# A minibinder for a STAS/SEC14 domain-containing protein

An isoleucine among glutamates marked the binding site on this target, a STAS/SEC14 domain-containing protein from Xanthomonadaceae. With a neighbouring valine and leucine, it formed a hydrophobic patch on a largely acidic surface. Every structure and effect on binding described here came from computation rather than experiment.

Target sequence: MAEPTFRIEYQRNGDTLRARFSGDNSALDTLVACWMALAEELRRDPPAALLVVDEMQGAAPDPDELAQFVQSMVGLGFEGVRVAYVEAYALQVPEAEVGEILAREQGFQVRVFGNEAAAAVWLRHGMA

Starting binder: MAEERRRRRRRIIERIVPVLVERHFPEAAGDPEFHRRLVEGFGKRRPLPQLFLETYREVYGER

Co-folded model of the target and the binder:
């Protein structure tokens, strides 16, 4: 059994849950475990908005793996939550956008950003 | 099973690539040669920004 090598820091402000991910994300199992933990926290007091700040290190999953990951998130509580995903390493934004595209195909309300300020604006206004 | 997974992976990449091109290289949107090269190189030992930039140079920088 692999031990998780990640940490999640939570902050709540109004109807927004902020989650900062840190650690090593080099396996699909780690990605799944991280977001499963987030889903549990989210369900304790479901927010309207979720701000994820991803400071994890590791290689981007293959697109097939990301599709599996997105499917595994169905029914966990993310439906109807506006999710802004901040990639702390700007050069990895296109890699994170692969996941965004797949999640949006499943009907999730998700958008990837390269900085937290832009994400916060989008969460407040949520419009195209 | 492995063959089905490869076909599924290819179809996913083919859906993703046009979206990423429109966002990051809109001047190349709709170019079938640019699209084809990106699909073939996708996820193969290169980060996406490097793949896109190298591909752009190959298709447009020598013409």
């Amino acid at each position: 059994m692999a031990e998780p090598t990640f940490r999640i820091e939570y902050q709540r402000n109004g109807d927004t849950l902020r989650a900062r991910f840190s650690g090593d994300n080099s396996a699909l199992d780690t990605l799944v475990a991280c977001w499963m933990a987030l889903a549990e926290e989210l369900r304790r007091d479901p927010p309207a908005a979720l701000l994820v700040v991803d400071e994890m290190q590791g290689a981007a999953p293959d697109p097939d793996e990301l599709a599996q990951f997105v499917q595994s998130m169905v029914g966990l509580g993310f439906e109807g939550v506006r999710v802004a995903y901040v990639e702390a390493y700007a050069l990895q934004v296109p890699e994170a956008e692969v996941g965004e595209i797949l999640a949006r195909e499943q009907g999730f309300q998700v958008r990837v950003f390269g900085n937290e300020a832009a994400a916060a604006v989008w969460l407040r206004h949520g419009m195209a | 099973m492995a063959e089905e997974r490869r076909r599924r992976r290819r179809r996913i990449i083919e859906r993703i690539v046009p979206v990423l091109v429109e966002r990051h290289f809109p001047e190349a949107a709709g170019d079938p040669e640019f699209h084809r090269r990106l699909v073939e190189g996708f996820g193969k030992r290169r980060p996406l920004p490097q793949l896109f930039l190298e591909t752009y140079r190959e298709v447009y920088g020598e013409r």

The 63-residue binder laid helix 1 across the site. Its I12, I16, V19 and L20 covered the target's V98, I101 and L102, while its arginines paired with surrounding carboxylates. Binder F42, in a loop, met target P63, and L48 and P49 of helix 3 met target P94. Each mutant was made from the best design so far, called the parent.

Mutant 1. The predicted grip of R5F+R23V on the target loosened greatly. In helix 1, F5 rested against target D64, which the arginine had only grazed. V23, however, gave up the salt bridges to target E97 and E100, and binder L20 lost its packing against E97. Valine was probably too short to reach these glutamates.

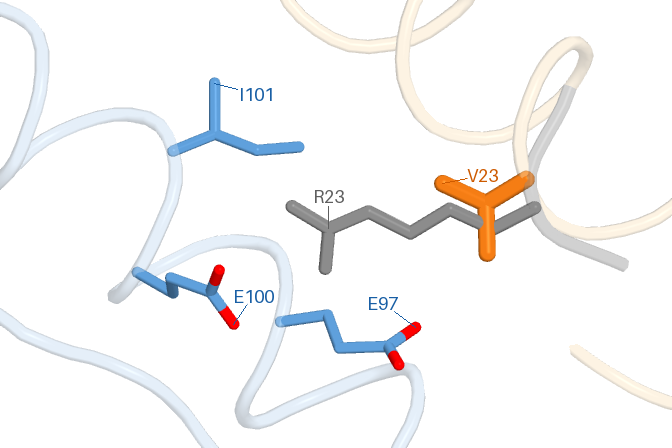
R23V near target E97, E100 and I101, with the old side chain in gray, the new one in orange and target residues in blue. These views use one predicted model apiece and draw its polar contacts as dashes; some don't hold up in repeat predictions, and the text doesn't count them.

Mutant 2. When I16V+R23Y went into the binder, predicted affinity rose. The smaller V16 still covered target V98, I101 and L102. Y23 traded the salt bridges for packing against target E97, E100 and I101 and a hydrogen bond to E100, and it removed a positive charge from beside target R104. A neutral ring with a polar tip may have suited this mix of charges, although neither substitution was tested alone. This mutant became the parent.

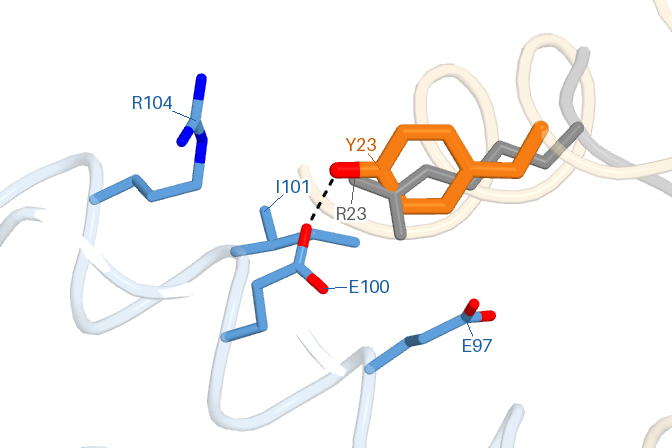
R23Y beside target E97, E100, I101 and R104.

Mutant 3. For R9K+V19L, the computation gave weaker binding. K9 kept the salt bridge to target D62 and added packing against P63 and D64, while L19 touched target I101 as valine had. The contacts of these conservative helix 1 substitutions did not explain the decline.

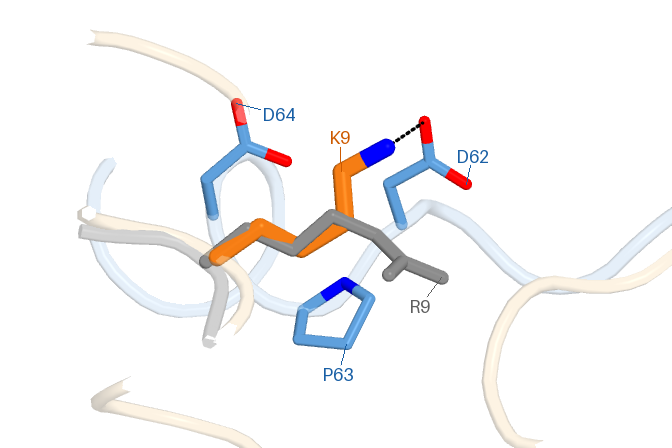
R9K beside target D62, P63 and D64.

Mutant 4. Judged against the parent, R15I+Y23R had a looser modelled hold. I15, in helix 1, lay against target E105 but could not replace arginine's salt bridge to it. R23 recovered the bridges to target E97 and E100, yet lost the ring's packing and again stood near the like charge of target R104. Either change could have been costly.

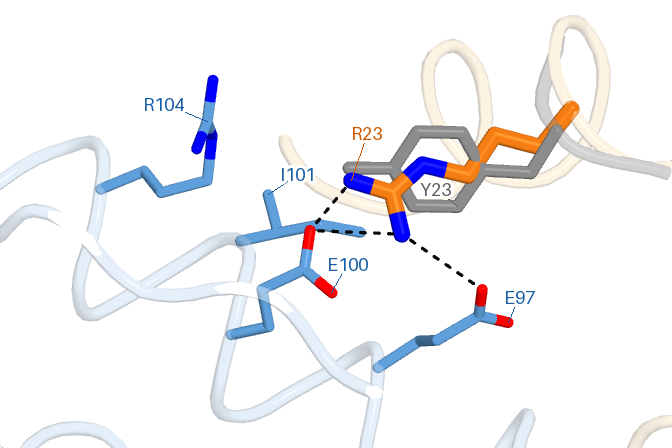
Y23R with target E97, E100, I101 and R104.

Mutant 5. With R5Y+P49A, predicted binding improved relative to the parent. R5 had formed a salt bridge with target D64 in that parent; Y5 instead packed against D64 and hydrogen-bonded to target D62. In helix 3, A49 only brushed target L91 and P94, where proline had packed on P94. The gain may have come from the tyrosine's contacts, alanine's preference for helices, or both. Both substitutions were carried forward in the new parent.

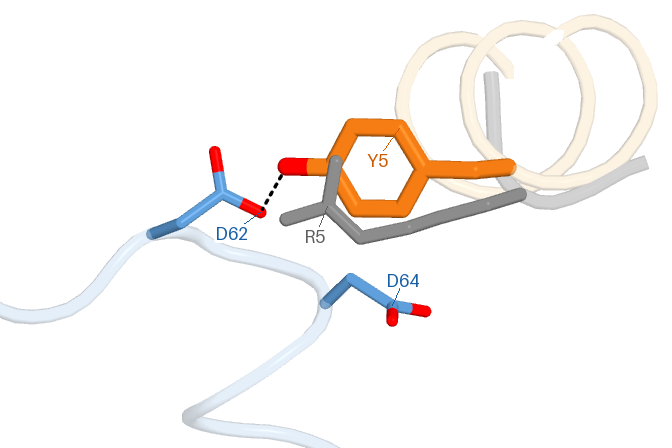
R5Y next to target D62 and D64.

Mutant 6. The expected grip of Y23R+E62G loosened sharply. The binder could not be placed reliably on the target, so there were no new contacts to read. The substitutions removed the tyrosine that lay on target E97 and E100, along with a binder loop glutamate that had no stable target contact.

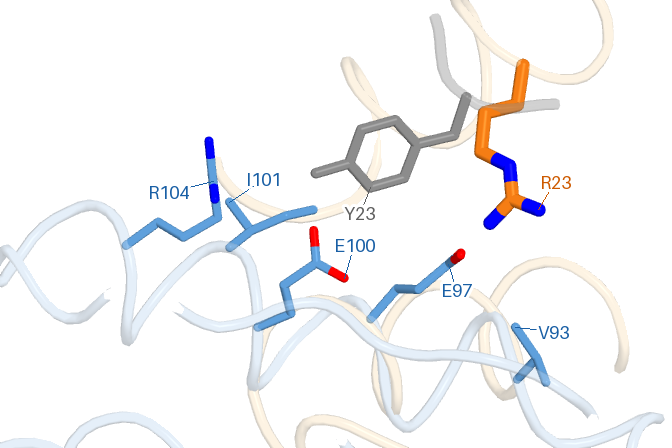
Y23R, with the mutant laid onto the parent's pose, near target V93, E97, E100, I101 and R104.

Mutant 7. Putting Y23R+Y60V into the binder lowered its predicted affinity. R23 packed against target E97 and formed salt bridges with E97 and E100, but the ring's packing on E100 was gone, and binder V16 lost target L102. Position 60, in helix 3, had no lasting target contact with either side chain, so any effect there was presumably indirect.

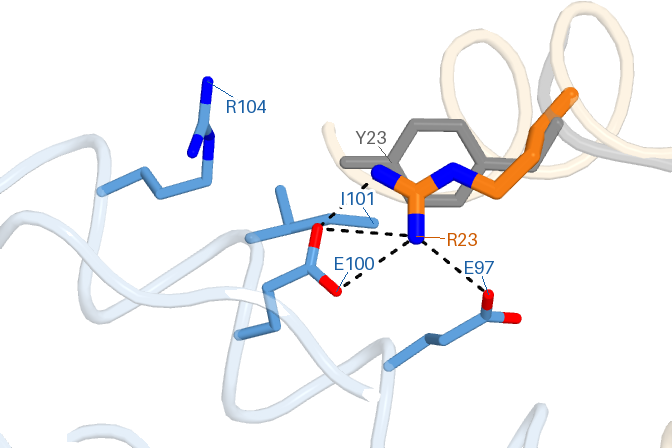
Y23R among target E97, E100, I101 and R104.

Mutant 8. Computed binding for Y5M+F42Y was essentially unaltered. Y42 sat against target P63 just as phenylalanine had. M5 let go of target D62 and D64, and binder R8 lost its salt bridge to D64. Those contacts may have been dispensable, or Y42 may have compensated. The parent was kept.

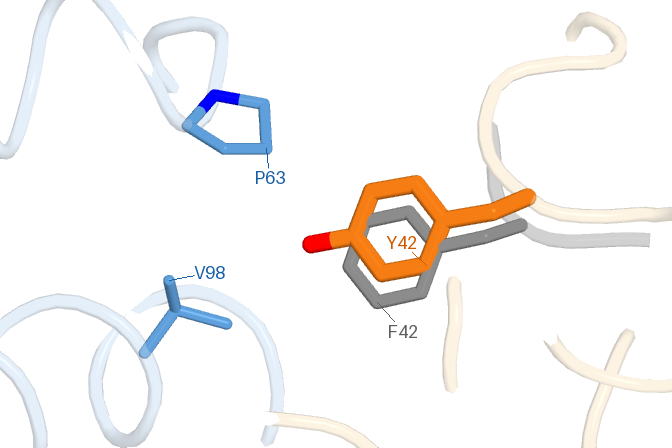
F42Y beside target P63 and V98.

Mutant 9. Compared with the parent, Y23H+L48N was predicted to hold the target more loosely. H23 hydrogen-bonded to target E97 but no longer reached E100. N48 packed against target L91 and E95, giving up P94 and the backbone hydrogen bond to E95. Binder P47 and A49 gained contacts nearby, while binder V16 lost target L102 and F42 lost target P63, suggesting that the binder had shifted.

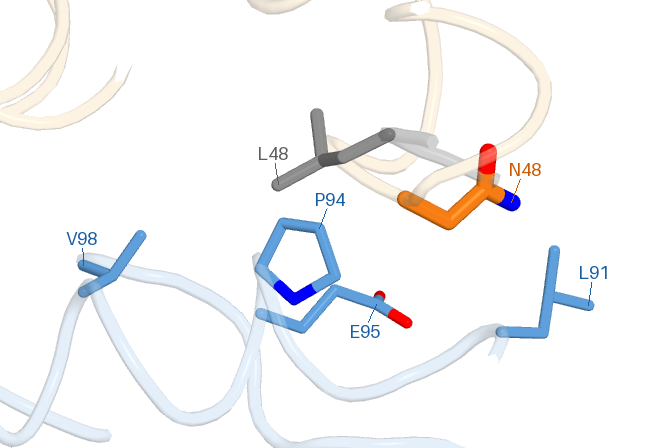
L48N with target L91, P94, E95 and V98.

Mutant 10. With L20E+L48Q, modelled binding deteriorated severely, and no dependable arrangement of the complex emerged. In the parent, L20 had covered target E97 and I101, and L48 had covered target P94 and E95. Both positions became polar, and a glutamate at 20 would plausibly have been repelled by E97.

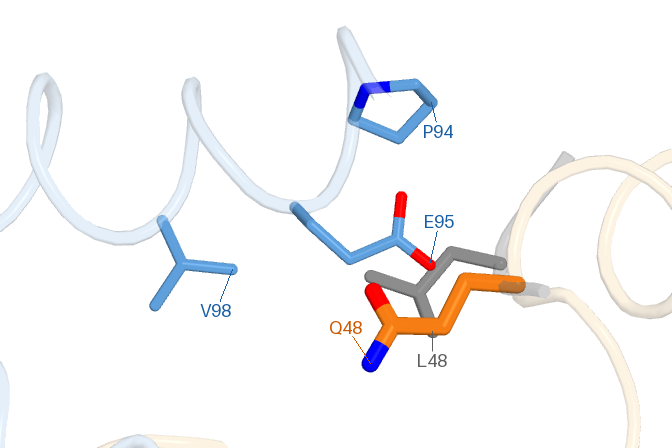
L48Q, with the mutant superimposed on the parent's pose, near target P94, E95 and V98.

Mutant 11. The computed grip of V19W+L48V loosened. W19 still met target I101, V48 kept leucine's contacts with target P94 and E95, and binder Y23 even gained a hydrogen bond to target R104. The contacts offered no clear cause.

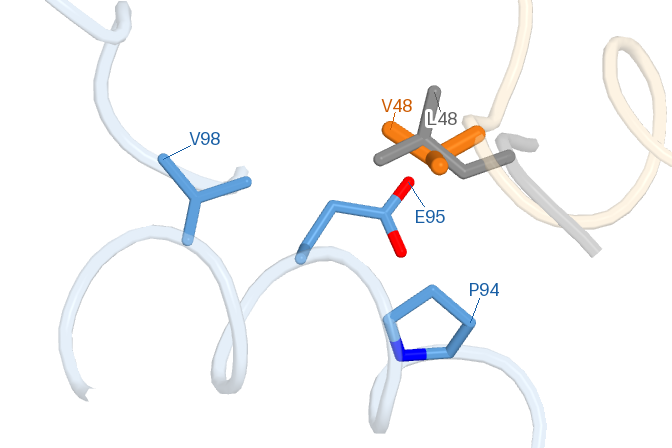
L48V beside target P94, E95 and V98.

Mutant 12. When R9G+F42L was introduced, predicted affinity fell steeply. G9 lost the salt bridge to target D62, and L42 failed to stay on target P63. Binder Y5 and V16 also lost packing on target D64 and L102, respectively, although A49 settled onto target L91 and P94. The hold around P63 seemed to have come apart, and glycine may also have destabilized helix 1.

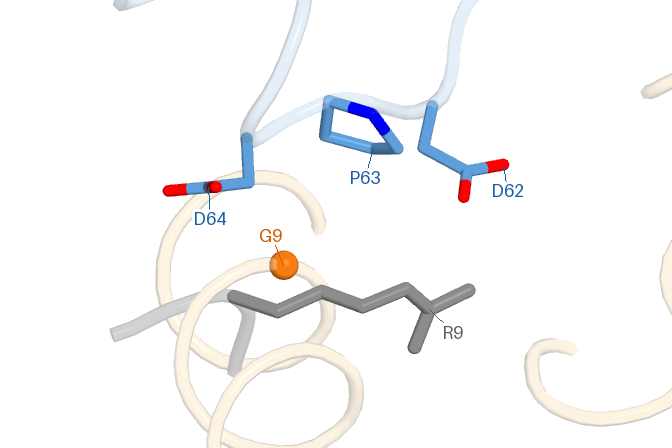
R9G near target D62, P63 and D64.

Mutant 13. The calculation for I12A+L20F gave far weaker binding, with no trustworthy placement of the binder. I12 had spanned target P63 and L102, and L20 had lain on target E97 and I101. Alanine may have left a gap, or phenylalanine may have crowded its neighbours.

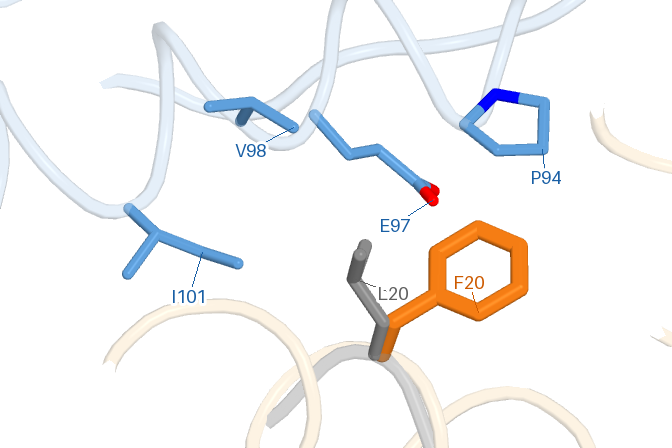
L20F, with the mutant overlaid on the parent's pose, among target P94, E97, V98 and I101.

Mutant 14. Set against the parent, R15M+L20V had a much looser predicted hold. M15 touched target E105 without a salt bridge, and the shorter V20 left target E97 and scarcely reached I101. New contacts from binder F42 to target V98 and binder F52 to target P94 apparently could not make up for these losses.

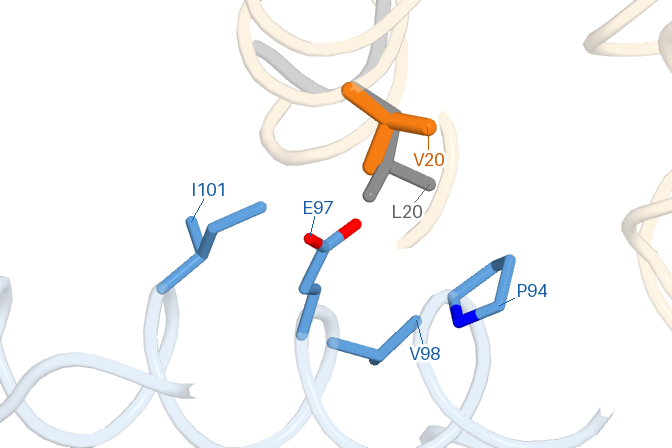
L20V with target P94, E97, V98 and I101.

Mutant 15. For Y5W+I12P, expected binding deteriorated. W5 made no lasting target contact, and P12 kept target P63 but exchanged L102 for A67. Binder R8 and R9 lost their salt bridges to target D64 and D62. Proline lacks the backbone NH that a helix uses for hydrogen bonding, so it may have distorted this stretch.

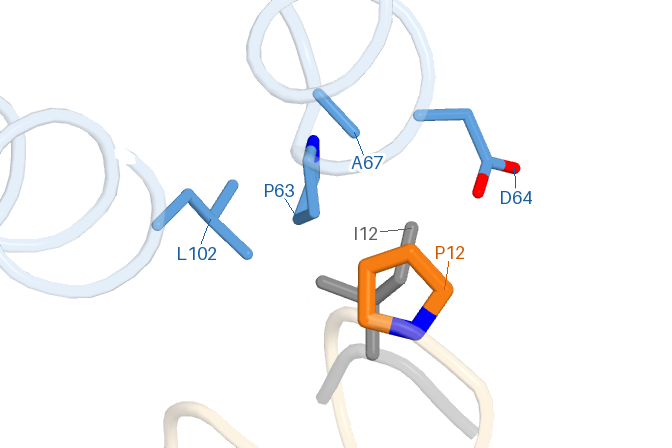
I12P near target P63, D64, A67 and L102.

Mutant 16. The modelled grip of L20I+A49F slackened. I20 retained target E97 and I101, and F49 packed against target L91 and P94, which alanine had only skimmed. The contacts left the decline unexplained, although isoleucine's different branching or the ring's bulk may have fitted less well.

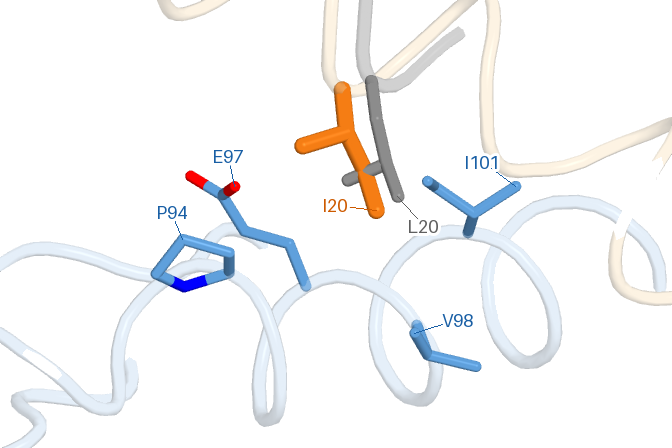
L20I beside target P94, E97, V98 and I101.

Mutant 17. When V16I+Y23R restored the starting residues at both positions, predicted affinity fell. I16 touched the same hydrophobic patch as valine, while R23 regained its salt bridges but lacked the packing on target E100. This mirrored mutant 2, again without separating the substitutions.

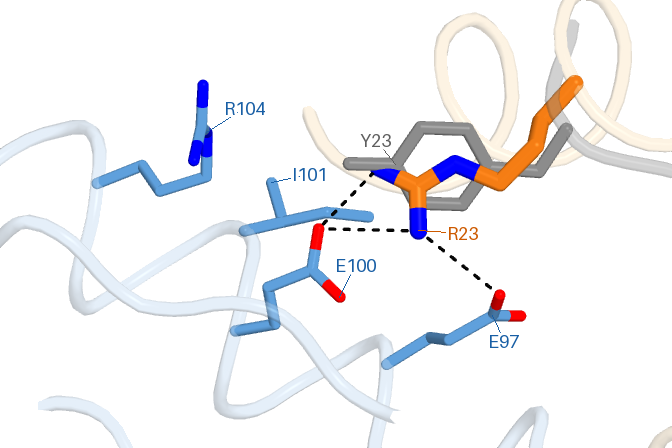
Y23R alongside target E97, E100, I101 and R104.

Mutant 18. Binding computed for L20Y+F42Y was much weaker. Y20 kept target E97 and I101, added P94 and V98, and hydrogen-bonded to the P94 backbone, while Y42 stayed on target P63. Because F42Y had been tolerated in mutant 8, Y20 was the likelier cause, perhaps being too large despite its added contacts.

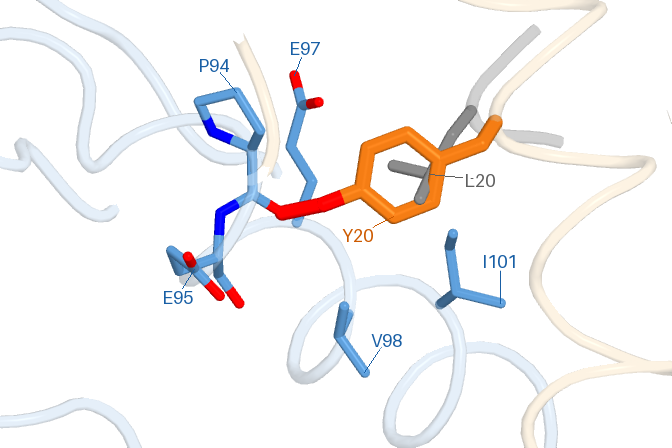
L20Y among target P94, E95, E97, V98 and I101.

Mutant 19. Relative to the parent, Y23N+H24F had a far looser predicted hold. N23 hardly reached target E97 and lost E100. Next to it in helix 1, F24 replaced histidine's hydrogen bond to E97 with packing on target V93, P94 and E97, and binder L20 gained target V98. Covering a carboxylate while removing its polar partner may have been costly.

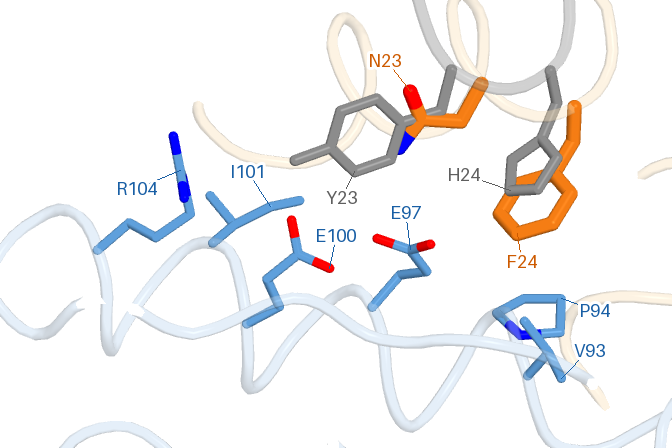
Y23N+H24F with target V93, P94, E97, E100, I101 and R104.

The best design overall was mutant 5, which carried R5Y+I16V+R23Y+P49A. It was predicted to bind better than the starting binder, and its interface was modelled with confidence.

Final binder: MAEEYRRRRRRIIERVVPVLVEYHFPEAAGDPEFHRRLVEGFGKRRPLAQLFLETYREVYGER

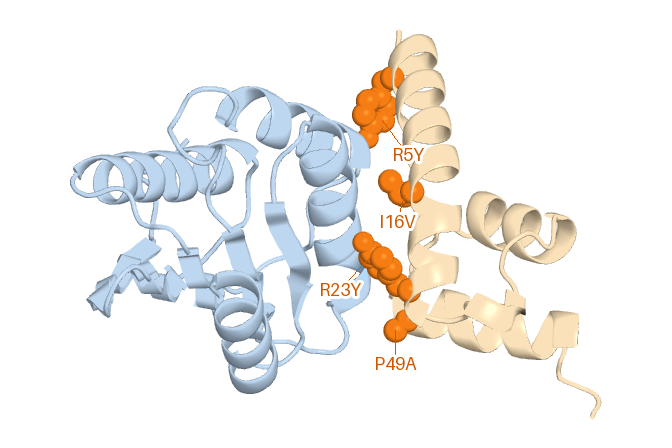
The final complex, with the target in pale blue, the binder in pale orange and side chains that differ from the start as orange spheres.

The predictions favored a helix that laid medium-sized aliphatic side chains, binder I12, V16, V19 and L20, over target V98, I101 and L102. They also favored leucine at binder position 48, against target P94 and E95, and an aromatic ring at 42, against target P63. At the acidic rim, the preferred design paired binder R9 with target D62, R15 with E105, and H24 with E97. Designs with tyrosine at 23, over target E97 and E100, consistently outranked their counterparts with arginine, whereas the contacts of binder Y5 and R8 looked more negotiable.

Because substitutions came in pairs, each of these preferences remained an inference. The predictions argued against replacing L20 or L48, enlarging V19, shortening Y23, removing the positive charge at 9 or 15, and putting glycine or proline into helix 1. On this acidic target, they appeared to favor side chains of fitting size and shape over extra salt bridges or bulk.